A lone histidine stood among the acidic and hydrophobic side chains of the binding site on this target, an outer membrane beta-barrel domain-containing protein from Bacteroidota. The binder was a nanobody of 125 residues. Every structure and binding outcome here was computed, and none was measured.

Target sequence: MKNKSKVLTYLFLIITSLFSWINQVYGQEKLNISTGFGLPELLNIGMRYQIDQTQIGLSVGSLPLGSNESVVSISGDFYYHFGGFSELSNRRPWFGRIGLNYLRDETESIIHKDFYLNTRIGRDFNISKKIGIEIGIGAIFILSDKEINKNTSNSAGTWTGGWTFDLDFPVLPSLGIGLFYRI

Starting nanobody: QVQLQESGGGLVQPGGSLRLSCAASGLRIFRDLVGWFRQAPGKEREFVAMIILILGITDYADSVKGRFTISRDNGKNTVYLQMDSLKPEDTAVYYCAAANWGPYDYDDEEYYDSWGQGTQVTVSS

Folding the sequences together gives this model.
């Protein structure tokens, strides 16, 4: 529980700092706020900074798993909008997305810290000049993982996890649906 | 690396109930699927049930549907198989197994990368 609260606090501070920096530049560039559900993002909120047909963004997500387990997903993403036309936006509807996802899962006895490469192709469906829906599918690759066993709390900090990279494994599906708002 | 240990097996009368536990280390809610299989004497191992942890999606073999329930204990690294209305033909060694979930045949034992050592369930009067 304590680590969950500290992580959320740091995430809010990082997001607040980025928002302050973006406000200093915003008069020249487009900002997007997003929310949605996906794998690996989970139920998420985020911000994207758009430059022409690209966006960079950060999002944070979670799922309600009950009182004895928590999961947090943090994603840093790059979007490239490569095709199609919309009368409601100069941003092309079809996009590619690549990002790094950090996923922290904590149970009563175990903490997992995992990194994934998320790749996705998707499409914007604009509802208005400011609001739209995005949908995408793709693939998730496991970059590394780490397991920390909380049952060794009286020891000198024994690590039970490790870092792995495995390209011979099955590919996990990447899926997403979301809403975005252009400011 | 996922490591699995089954428990909760035993002797029970027909119509009785048992709850099997699969204690797991290294399970990740986001990417893991847990399955239960069973092997009766002289028979091949067969699929019983599975759960995709992050989505809570379950599936069951037809022979146990409506009688068995697979579930996960939130906050603990344990998956359960609640077995109700047990029949003599349910007598077998029960194994839990784990793999990454995906668009595969979950009822195929070769899909699973990690296995427990098994627990005996015997249904007889």
């Amino acid at each position: 529980m304590k680590n969950k609260s500290k992580v959320l606090t740091y995430l809010f501070l990082i997001i607040t700092s980025l928002f302050s920096w973006i406000n200093q530049v915003y008069g020249q560039e487009k900002l997007n706020i997003s929310t949605g559900f996906g794998l690996p993002e989970l139920l998420n909120i985020g911000m994207r900074y758009q430059i022409d047909q690209t966006q960079i963004g950060l999002s944070v997500g979670s799922l309600p798993l009950g009182s004895n387990e928590s999961v947090v997903s943090i994603s840093g993403d790059f979007y490239y909008h490569f095709g199609g036309f919309s009368e409601l936006s100069n941003r092309r509807p079809w996009f590619g997305r690549i990002g790094l996802n950090y996923l922290r899962d904590e149970t009563e006895s175990i903490i997992h810290k995992d990194f994934y490469l998320n790749t996705r192709i998707g499409r914007d469906f604009n509802i208005s000049k400011k609001i739209g829906i995005e949908i995408g599918i793709g693939a998730i690759f496991i970059l590394s993982d780490k397991e920390i066993n909380k049952n060794t709390s009286n020891s000198a900090g024994t690590w039970t996890g490790g870092w792995t990279f495995d390209l011979d494994f099955p590919v996990l599906p990447s899926l997403g649906i979301g809403l975005f708002y252009r400011i | 690396q996922v490591q699995l240990q089954e428990s909760g097996g035993g002797l029970v009368q027909p119509g009785g109930s048992l709850r099997l536990s699969c204690a797991a280390s290294g399970l990740r809610i986001f990417r893991d699927l847990v399955g239960w299989f069973r092997q009766a004497p002289g028979k091949e191992r067969e699929f019983v049930a599975m759960i995709i942890l992050i989505l809570g999606i379950t599936d069951y073999a037809d022979s146990v549907k409506g009688r068995f329930t697979i579930s996960r204990d939130n906050g603990k690294n344990t998956v359960y198989l609640q077995m109700d209305s047990l029949k003599p033909e349910d007598t077998a060694v029960y194994y839990c197994a784990a793999a990454n979930w995906g668009p595969y045949d979950y009822d195929d034992e070769e899909y699973y990368d990690s296995w427990g050592q098994g627990t005996q369930v015997t249904v007889s009067s």

Numbering runs sequentially along each chain and follows no antibody scheme. The nanobody's CDR1 loop lay across the target's strands, with Arg28 near that histidine, His112, and Phe30 among hydrophobic side chains. CDR2, CDR3 and the framework also made contact. Each variant was made from the best design so far, called the reference, and compared with it.

## Variant 1: R28P

In CDR1, Arg28 lay against the target's His112 and formed salt bridges with Asp114 and Asp145. Replacing it with proline gave a far poorer predicted binder, with no reliable placement on the target. Proline cannot donate a hydrogen bond and restricts the backbone, and either property may have unsettled the loop.

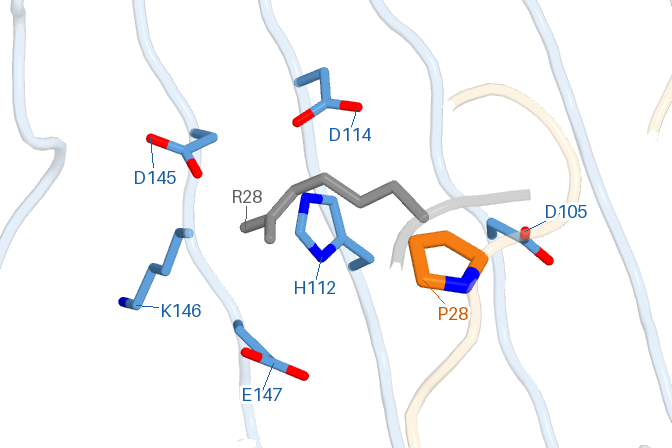
R28P, with the old side chain in gray, the new one in orange and target residues, including His112, Asp114 and Asp145, in blue. Only one of the repeated predictions is pictured each time, with dashes for its possible hydrogen bonds; the description keeps to bonds found in a majority of the models.

## Variant 2: R28H

Histidine was next to take the place of Arg28 and its salt bridges. Predicted affinity was about the same, and the reference stayed. His28 rested against the target's His112 and hydrogen-bonded to Asp114, but no longer reached Asp145. A polar partner for Asp114 apparently served as well as a full positive charge.

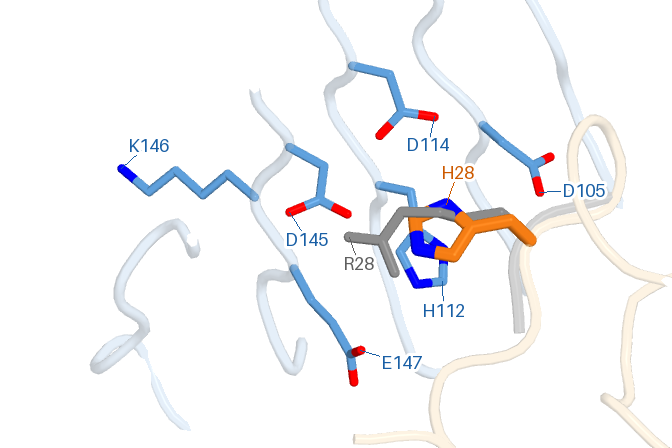
R28H beside the target's His112, Asp114 and Asp145.

## Variant 3: R28L

The same arginine, partner to both target aspartates, became leucine. The modelled interaction got weaker. Leu28 kept only the contact with the target's His112. Since histidine had been tolerated, the likely cost was placing a side chain that cannot hydrogen-bond beside Asp114.

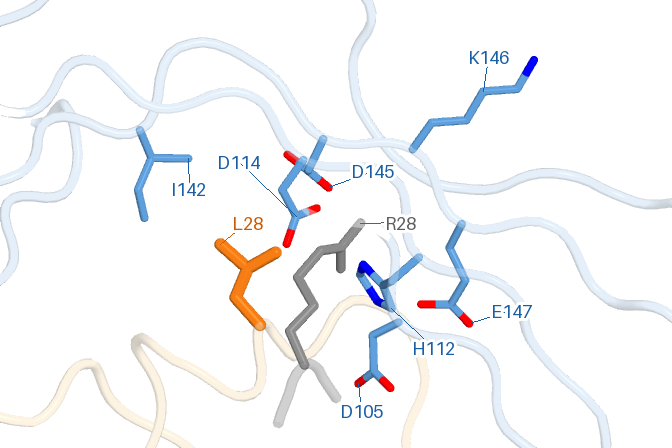
R28L with the target's His112, Asp114 and Asp145.

## Variant 4: R28L, I29L, R31L

Three CDR1 residues became leucine together. Besides Arg28, these were Ile29, which touched the target's Asp105, and Arg31, which lay along Tyr116, Ile142 and Leu172 and formed a salt bridge with Asp145. By the model, this variant was far less likely to bind, and its position was uncertain. The drop exceeded that of R28L alone, perhaps because neither arginine remained to face the acidic patch.

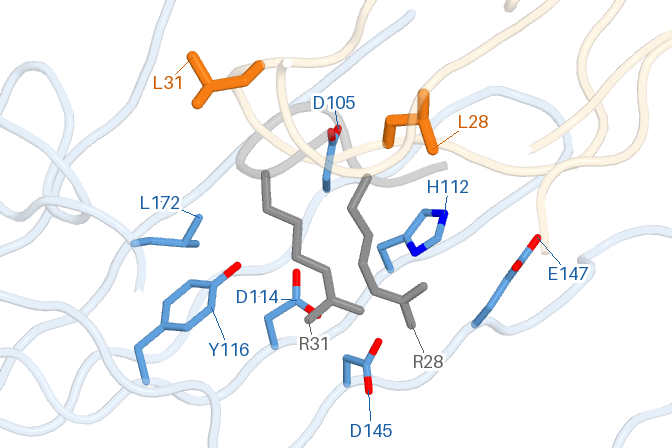
R28L and R31L near the target's His112, Asp114, Tyr116 and Asp145.

## Variant 5: R28K, I29W, I54T

Lysine replaced the salt-bridging Arg28, tryptophan replaced Ile29 beside the target's Asp105, and threonine replaced Ile54, a CDR2 residue touching the target's Leu63. Predicted affinity was much lower, and no dependable complex emerged. Keeping a positive charge at 28 was not enough. Added bulk at 29 or lost hydrophobic surface at 54 could have contributed, but the effects were not separable.

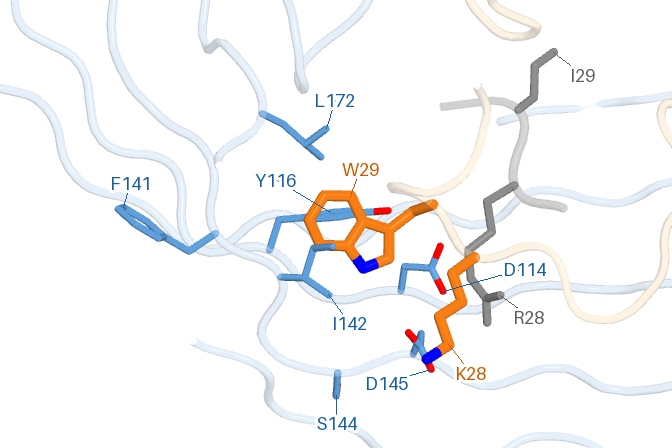
R28K and I29W, with the variant laid onto the earlier pose, near the target's Asp114, Tyr116 and Asp145.

## Variant 6: R31W

Arg31, which spanned the target's Tyr116, Ile142 and Leu172 and paired with Asp145, became tryptophan. The modelled interaction got much weaker, leaving the binding geometry unresolved. A broad, rigid ring may fit poorly where a slender, flexible chain had passed.

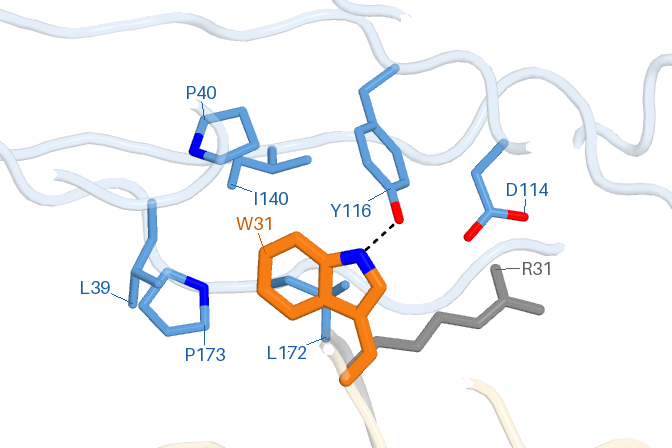
R31W with the target's Tyr116, Ile140 and Leu172.

## Variant 7: L27T, F30W, R31V

Leu27, whose backbone hydrogen-bonded to the target's His112, became threonine, and Arg31, the partner of Asp145, became valine. Tryptophan replaced Phe30, which nestled among the target's Leu39, Pro40, Leu103, Tyr116, Ile140 and Leu172. The result was a much poorer predicted binder that could not be placed with confidence. The larger ring may have crowded its pocket, although either of the other replacements could also have been responsible.

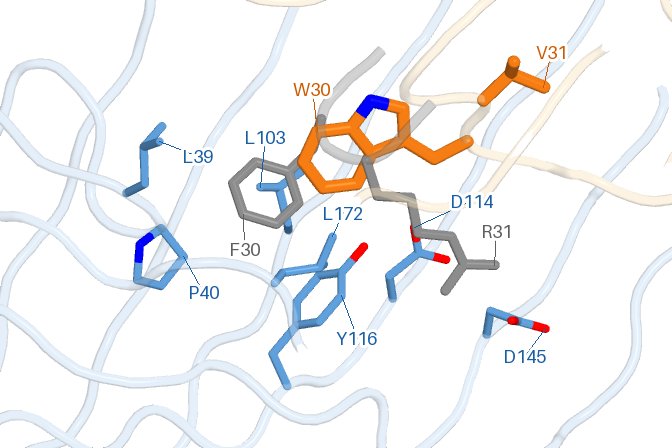
F30W and R31V, with the variant laid onto the earlier pose, near the target's Leu39, Pro40, Leu103 and Tyr116.

## Variant 8: G26M

Gly26, at the start of CDR1, made a backbone hydrogen bond to the target's Glu147 and was replaced by methionine. Predicted affinity was essentially unchanged, so glycine stayed. Met26 leaned on Glu147 in place of the hydrogen bond, which suggested room for a flexible side chain but little reward for it.

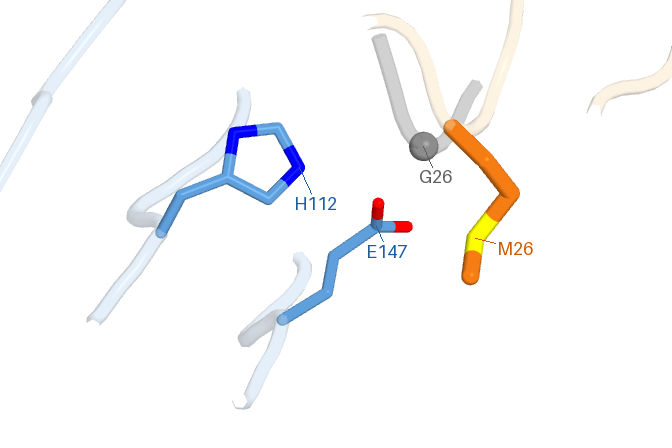
G26M beside the target's His112 and Glu147.

## Variant 9: L27D, R31T, I54L

This variant put aspartate at Leu27, threonine at Arg31 and leucine at Ile54, whose target partners had included His112, Asp145 and Leu63, respectively. It was much less likely to bind, by the model, and found no convincing pose. Adding a negative charge and removing a positive one near an acidic surface was a plausible cause, though the change of shape at 54 may also have mattered.

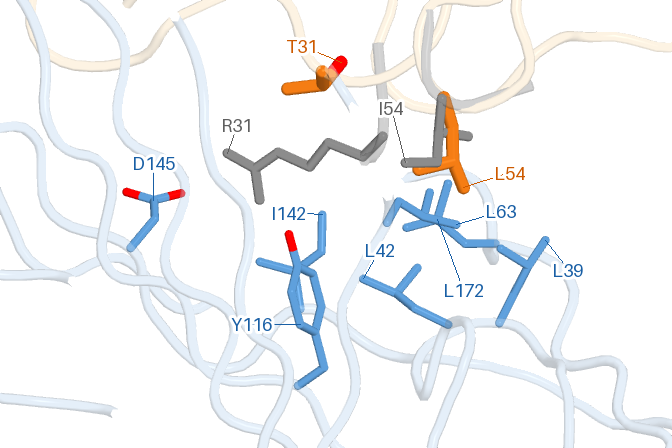
R31T and I54L, with the variant laid onto the earlier pose, near the target's Leu63, Tyr116 and Asp145.

## Variant 10: R31W, I54M, W101M

Tryptophan again replaced Arg31 beside the target's Tyr116. Methionines replaced Ile54, next to the target's Leu63, and CDR3's Trp101, which rested on Leu39 and Pro173. Predicted affinity was far lower, with no trustworthy complex. R31W had done as much alone, so little could be learned about the methionines.

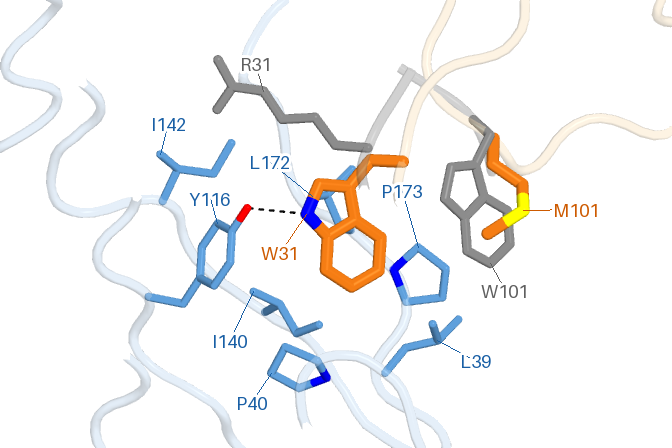
R31W and W101M with the target's Leu39, Tyr116, Leu172 and Pro173.

## Variant 11: R31G

Glycine removed the whole side chain of Arg31, which had reached the target's Tyr116, Ile142, Leu172 and Asp145. The modelled interaction held about level, and the reference was kept. Gly31 only grazed Leu172, and the binder's Arg28 lost its salt bridge to Asp114, while framework Asn74 gained contact with the target's Leu65. Arginine was therefore dispensable here, and tryptophan's penalty probably came from poor fit more than lost charge.

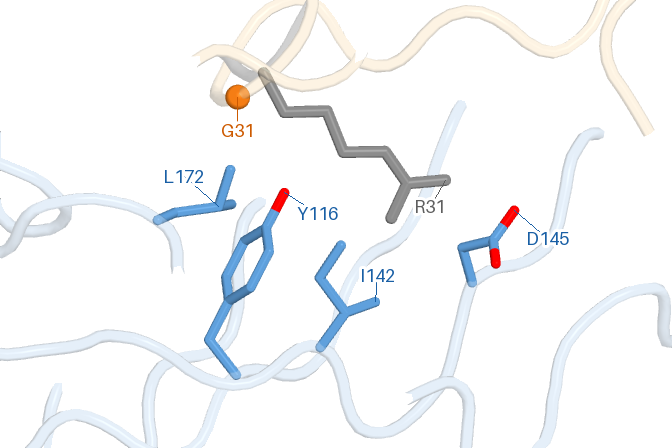
R31G with the target's Tyr116, Ile142, Asp145 and Leu172.

## Variant 12: R28K, R31L, Y104D

The two arginines that shared the target's Asp145 became lysine at 28 and leucine at 31, while Tyr104, a CDR3 residue with no steady target contact, became aspartate. This was a far poorer predicted binder, and its pose remained in doubt. Leucine at 31 may have fitted worse than no side chain at all, but it was never tested alone.

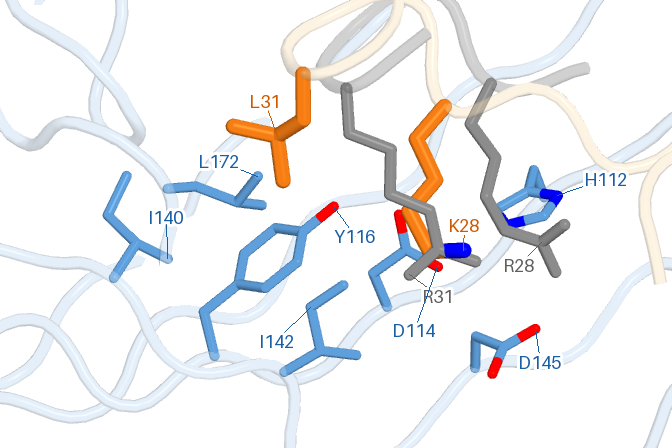
R28K and R31L near the target's Asp114, Tyr116, Ile142 and Asp145.

## Variant 13: R28S, I29V, E109P

Serine replaced Arg28 at the target's His112, Asp114 and Asp145, and valine replaced Ile29 at Asp105. Proline replaced the binder's Glu109, in CDR3, which had no lasting contact. Predicted affinity was higher, and this variant became the reference, carrying all three replacements forward.

Ser28 touched His112 and hydrogen-bonded to Asp114, as histidine had, and Val29 still met Asp105. The binder's Arg31 gained a salt bridge to Asp114, Phe30 reached the target's Leu42, and Asn74 reached Leu65. Smaller side chains may have let CDR1 settle more closely, or proline may have steadied CDR3. No single replacement could be credited.

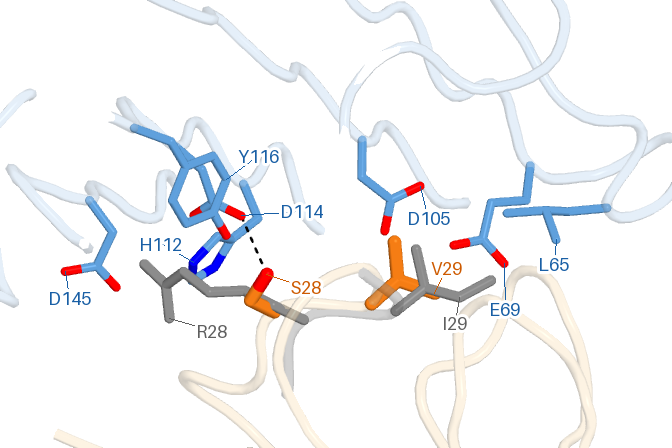
R28S and I29V with the target's Asp105, His112 and Asp114.

## Variant 14: D107T

The binder's Asp107, in CDR3, had no regular contact with the target and became threonine. By the model, binding was about as likely as before, and the replacement was not kept. Thr107 also stayed clear of the target, so this charge seemed to matter little.

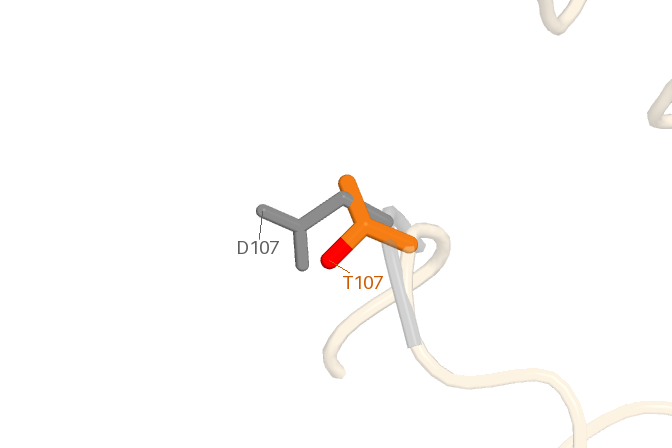
D107T, with no target residue close enough to be drawn.

## Variant 15: G26Y

Tyrosine replaced Gly26, whose backbone was hydrogen-bonded to the target's Glu147. The modelled interaction got far weaker. Tyr26 hydrogen-bonded to the target's Asp105 and His112 and lay against Ile110 and His112. The binder's Val29 backbone gained a bond to Asp105 and Arg31 one to His112, but Leu27 lost its bond to His112, Ser28 its bond to Asp114, and Val29 its packing against Asp105. Unlike flexible methionine in the earlier reference, the ring seemed to pull CDR1 out of position, at a cost the new bonds did not repay.

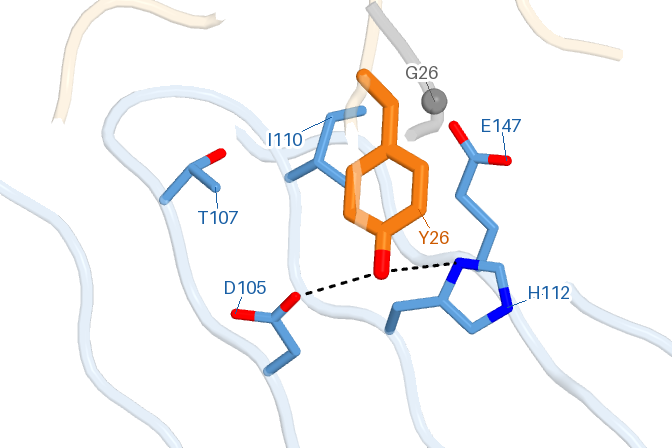
G26Y, with the old binder laid onto the new pose, near the target's Asp105, Ile110, His112 and Glu147.

## Variant 16: L27H, R31H, G102R

Histidines replaced Leu27, backbone-bonded to the target's His112, and Arg31, now bridging Asp114 and Asp145. Arginine replaced CDR3's Gly102, which lightly brushed the target's Val171, Leu172 and Pro173. The variant was a much poorer predicted binder and adopted a different pose. His31 hydrogen-bonded to the target's Asp105 and Asp114, while His27 only skimmed Glu69 and Thr107, and Arg102 hardly reached Pro170. The original arrangement was apparently disrupted, though by which replacement remained unclear.

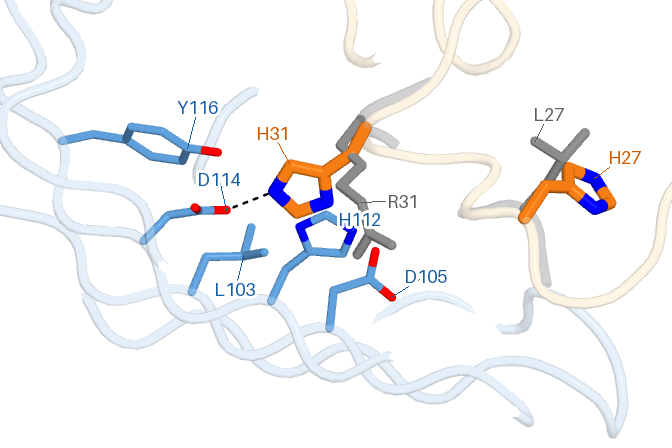
R31H and L27H, with the old binder laid onto the new pose, near the target's Asp105, His112 and Asp114.

## Variant 17: I54M

Ile54, which in this reference touched the target's Leu42 and Leu63, became methionine. Predicted affinity fell steeply, and the complex could no longer be modelled reliably. Both residues are hydrophobic, so isoleucine's compact, branched shape probably mattered. The earlier variants with threonine, leucine or methionine here were consistent with this, although they carried other replacements.

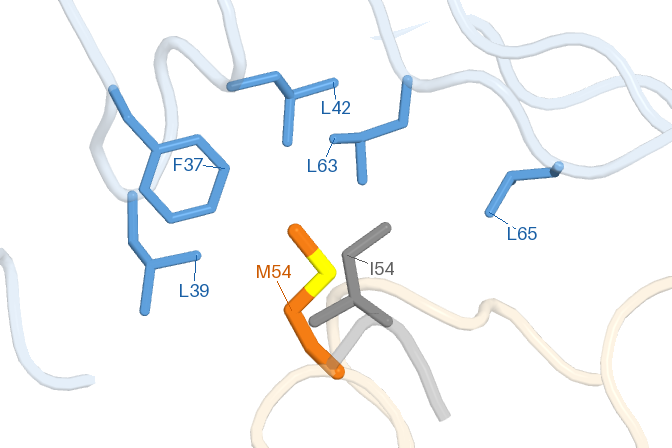
I54M with the target's Leu39, Leu42, Leu63 and Leu65.

## Variant 18: Y104P

Proline replaced Tyr104, which made no persistent contact from its place in CDR3. The modelled interaction got stronger, and this variant became the reference. Pro104 also stayed off the target, while the binder's Leu27 lost its backbone bond to His112 and Arg31 its salt bridge to Asp114. The contacts did not explain the gain, though proline may have stiffened CDR3 in a useful shape.

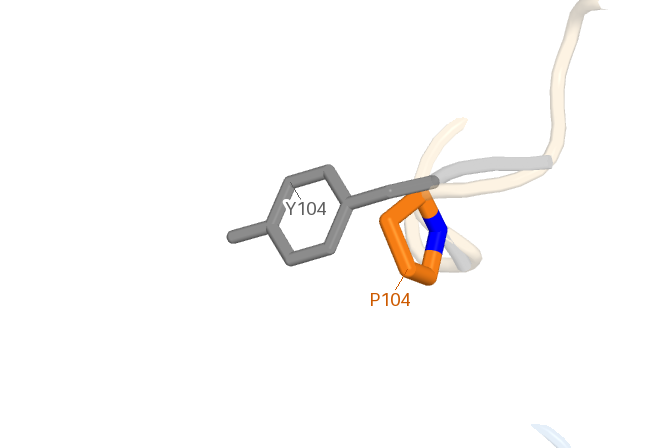
Y104P, with no target residue near enough to be shown.

## What the target favored

Variant 18 was the best design overall, carrying R28S, I29V, Y104P and E109P. It was a far better predicted binder than the starting nanobody, and its interface was modelled with confidence.

Final nanobody: QVQLQESGGGLVQPGGSLRLSCAASGLSVFRDLVGWFRQAPGKEREFVAMIILILGITDYADSVKGRFTISRDNGKNTVYLQMDSLKPEDTAVYYCAAANWGPPDYDDPEYYDSWGQGTQVTVSS

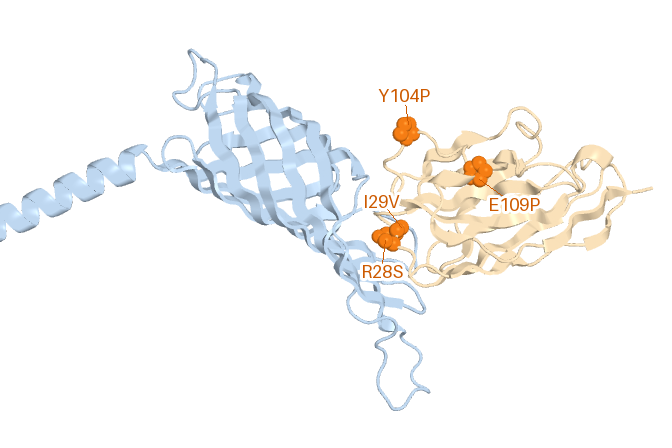
The whole final complex, with the target in pale blue, the binder in pale orange and side chains that differ from the start as orange spheres.

The predictions favored a hydrophobic core built on the binder's Phe30, set among the target's Leu39, Pro40, Leu42, Leu103, Tyr116, Ile140 and Leu172. Around it, Ile54 met Leu42 and Leu63, Leu55 met Leu39, and Trp101 covered Leu39, Leu172 and Pro173. Of these binder residues, only Ile54 was replaced alone, and even methionine was a poor substitute.

At the acidic edge, the models favored a hydrogen-bonding side chain at 28 for the target's Asp114, with serine sufficient, beside a compact valine at 29. Arginine at 31 paired with Asp145, although glycine was tolerated, and Gly26 offered its backbone to Glu147. The framework contributed too, with Arg72 pairing with the target's Glu69 and residues 74 to 77 engaging the loops around Leu65 and Glu108.

The predictions argued against proline or leucine at 28, tyrosine at 26, tryptophan at 31, and combinations that placed leucine, valine, threonine or histidine at 31. They favored keeping the fit of the core while trying proline at CDR3 positions away from the target, a kind of replacement present in both improved variants and isolated at 104.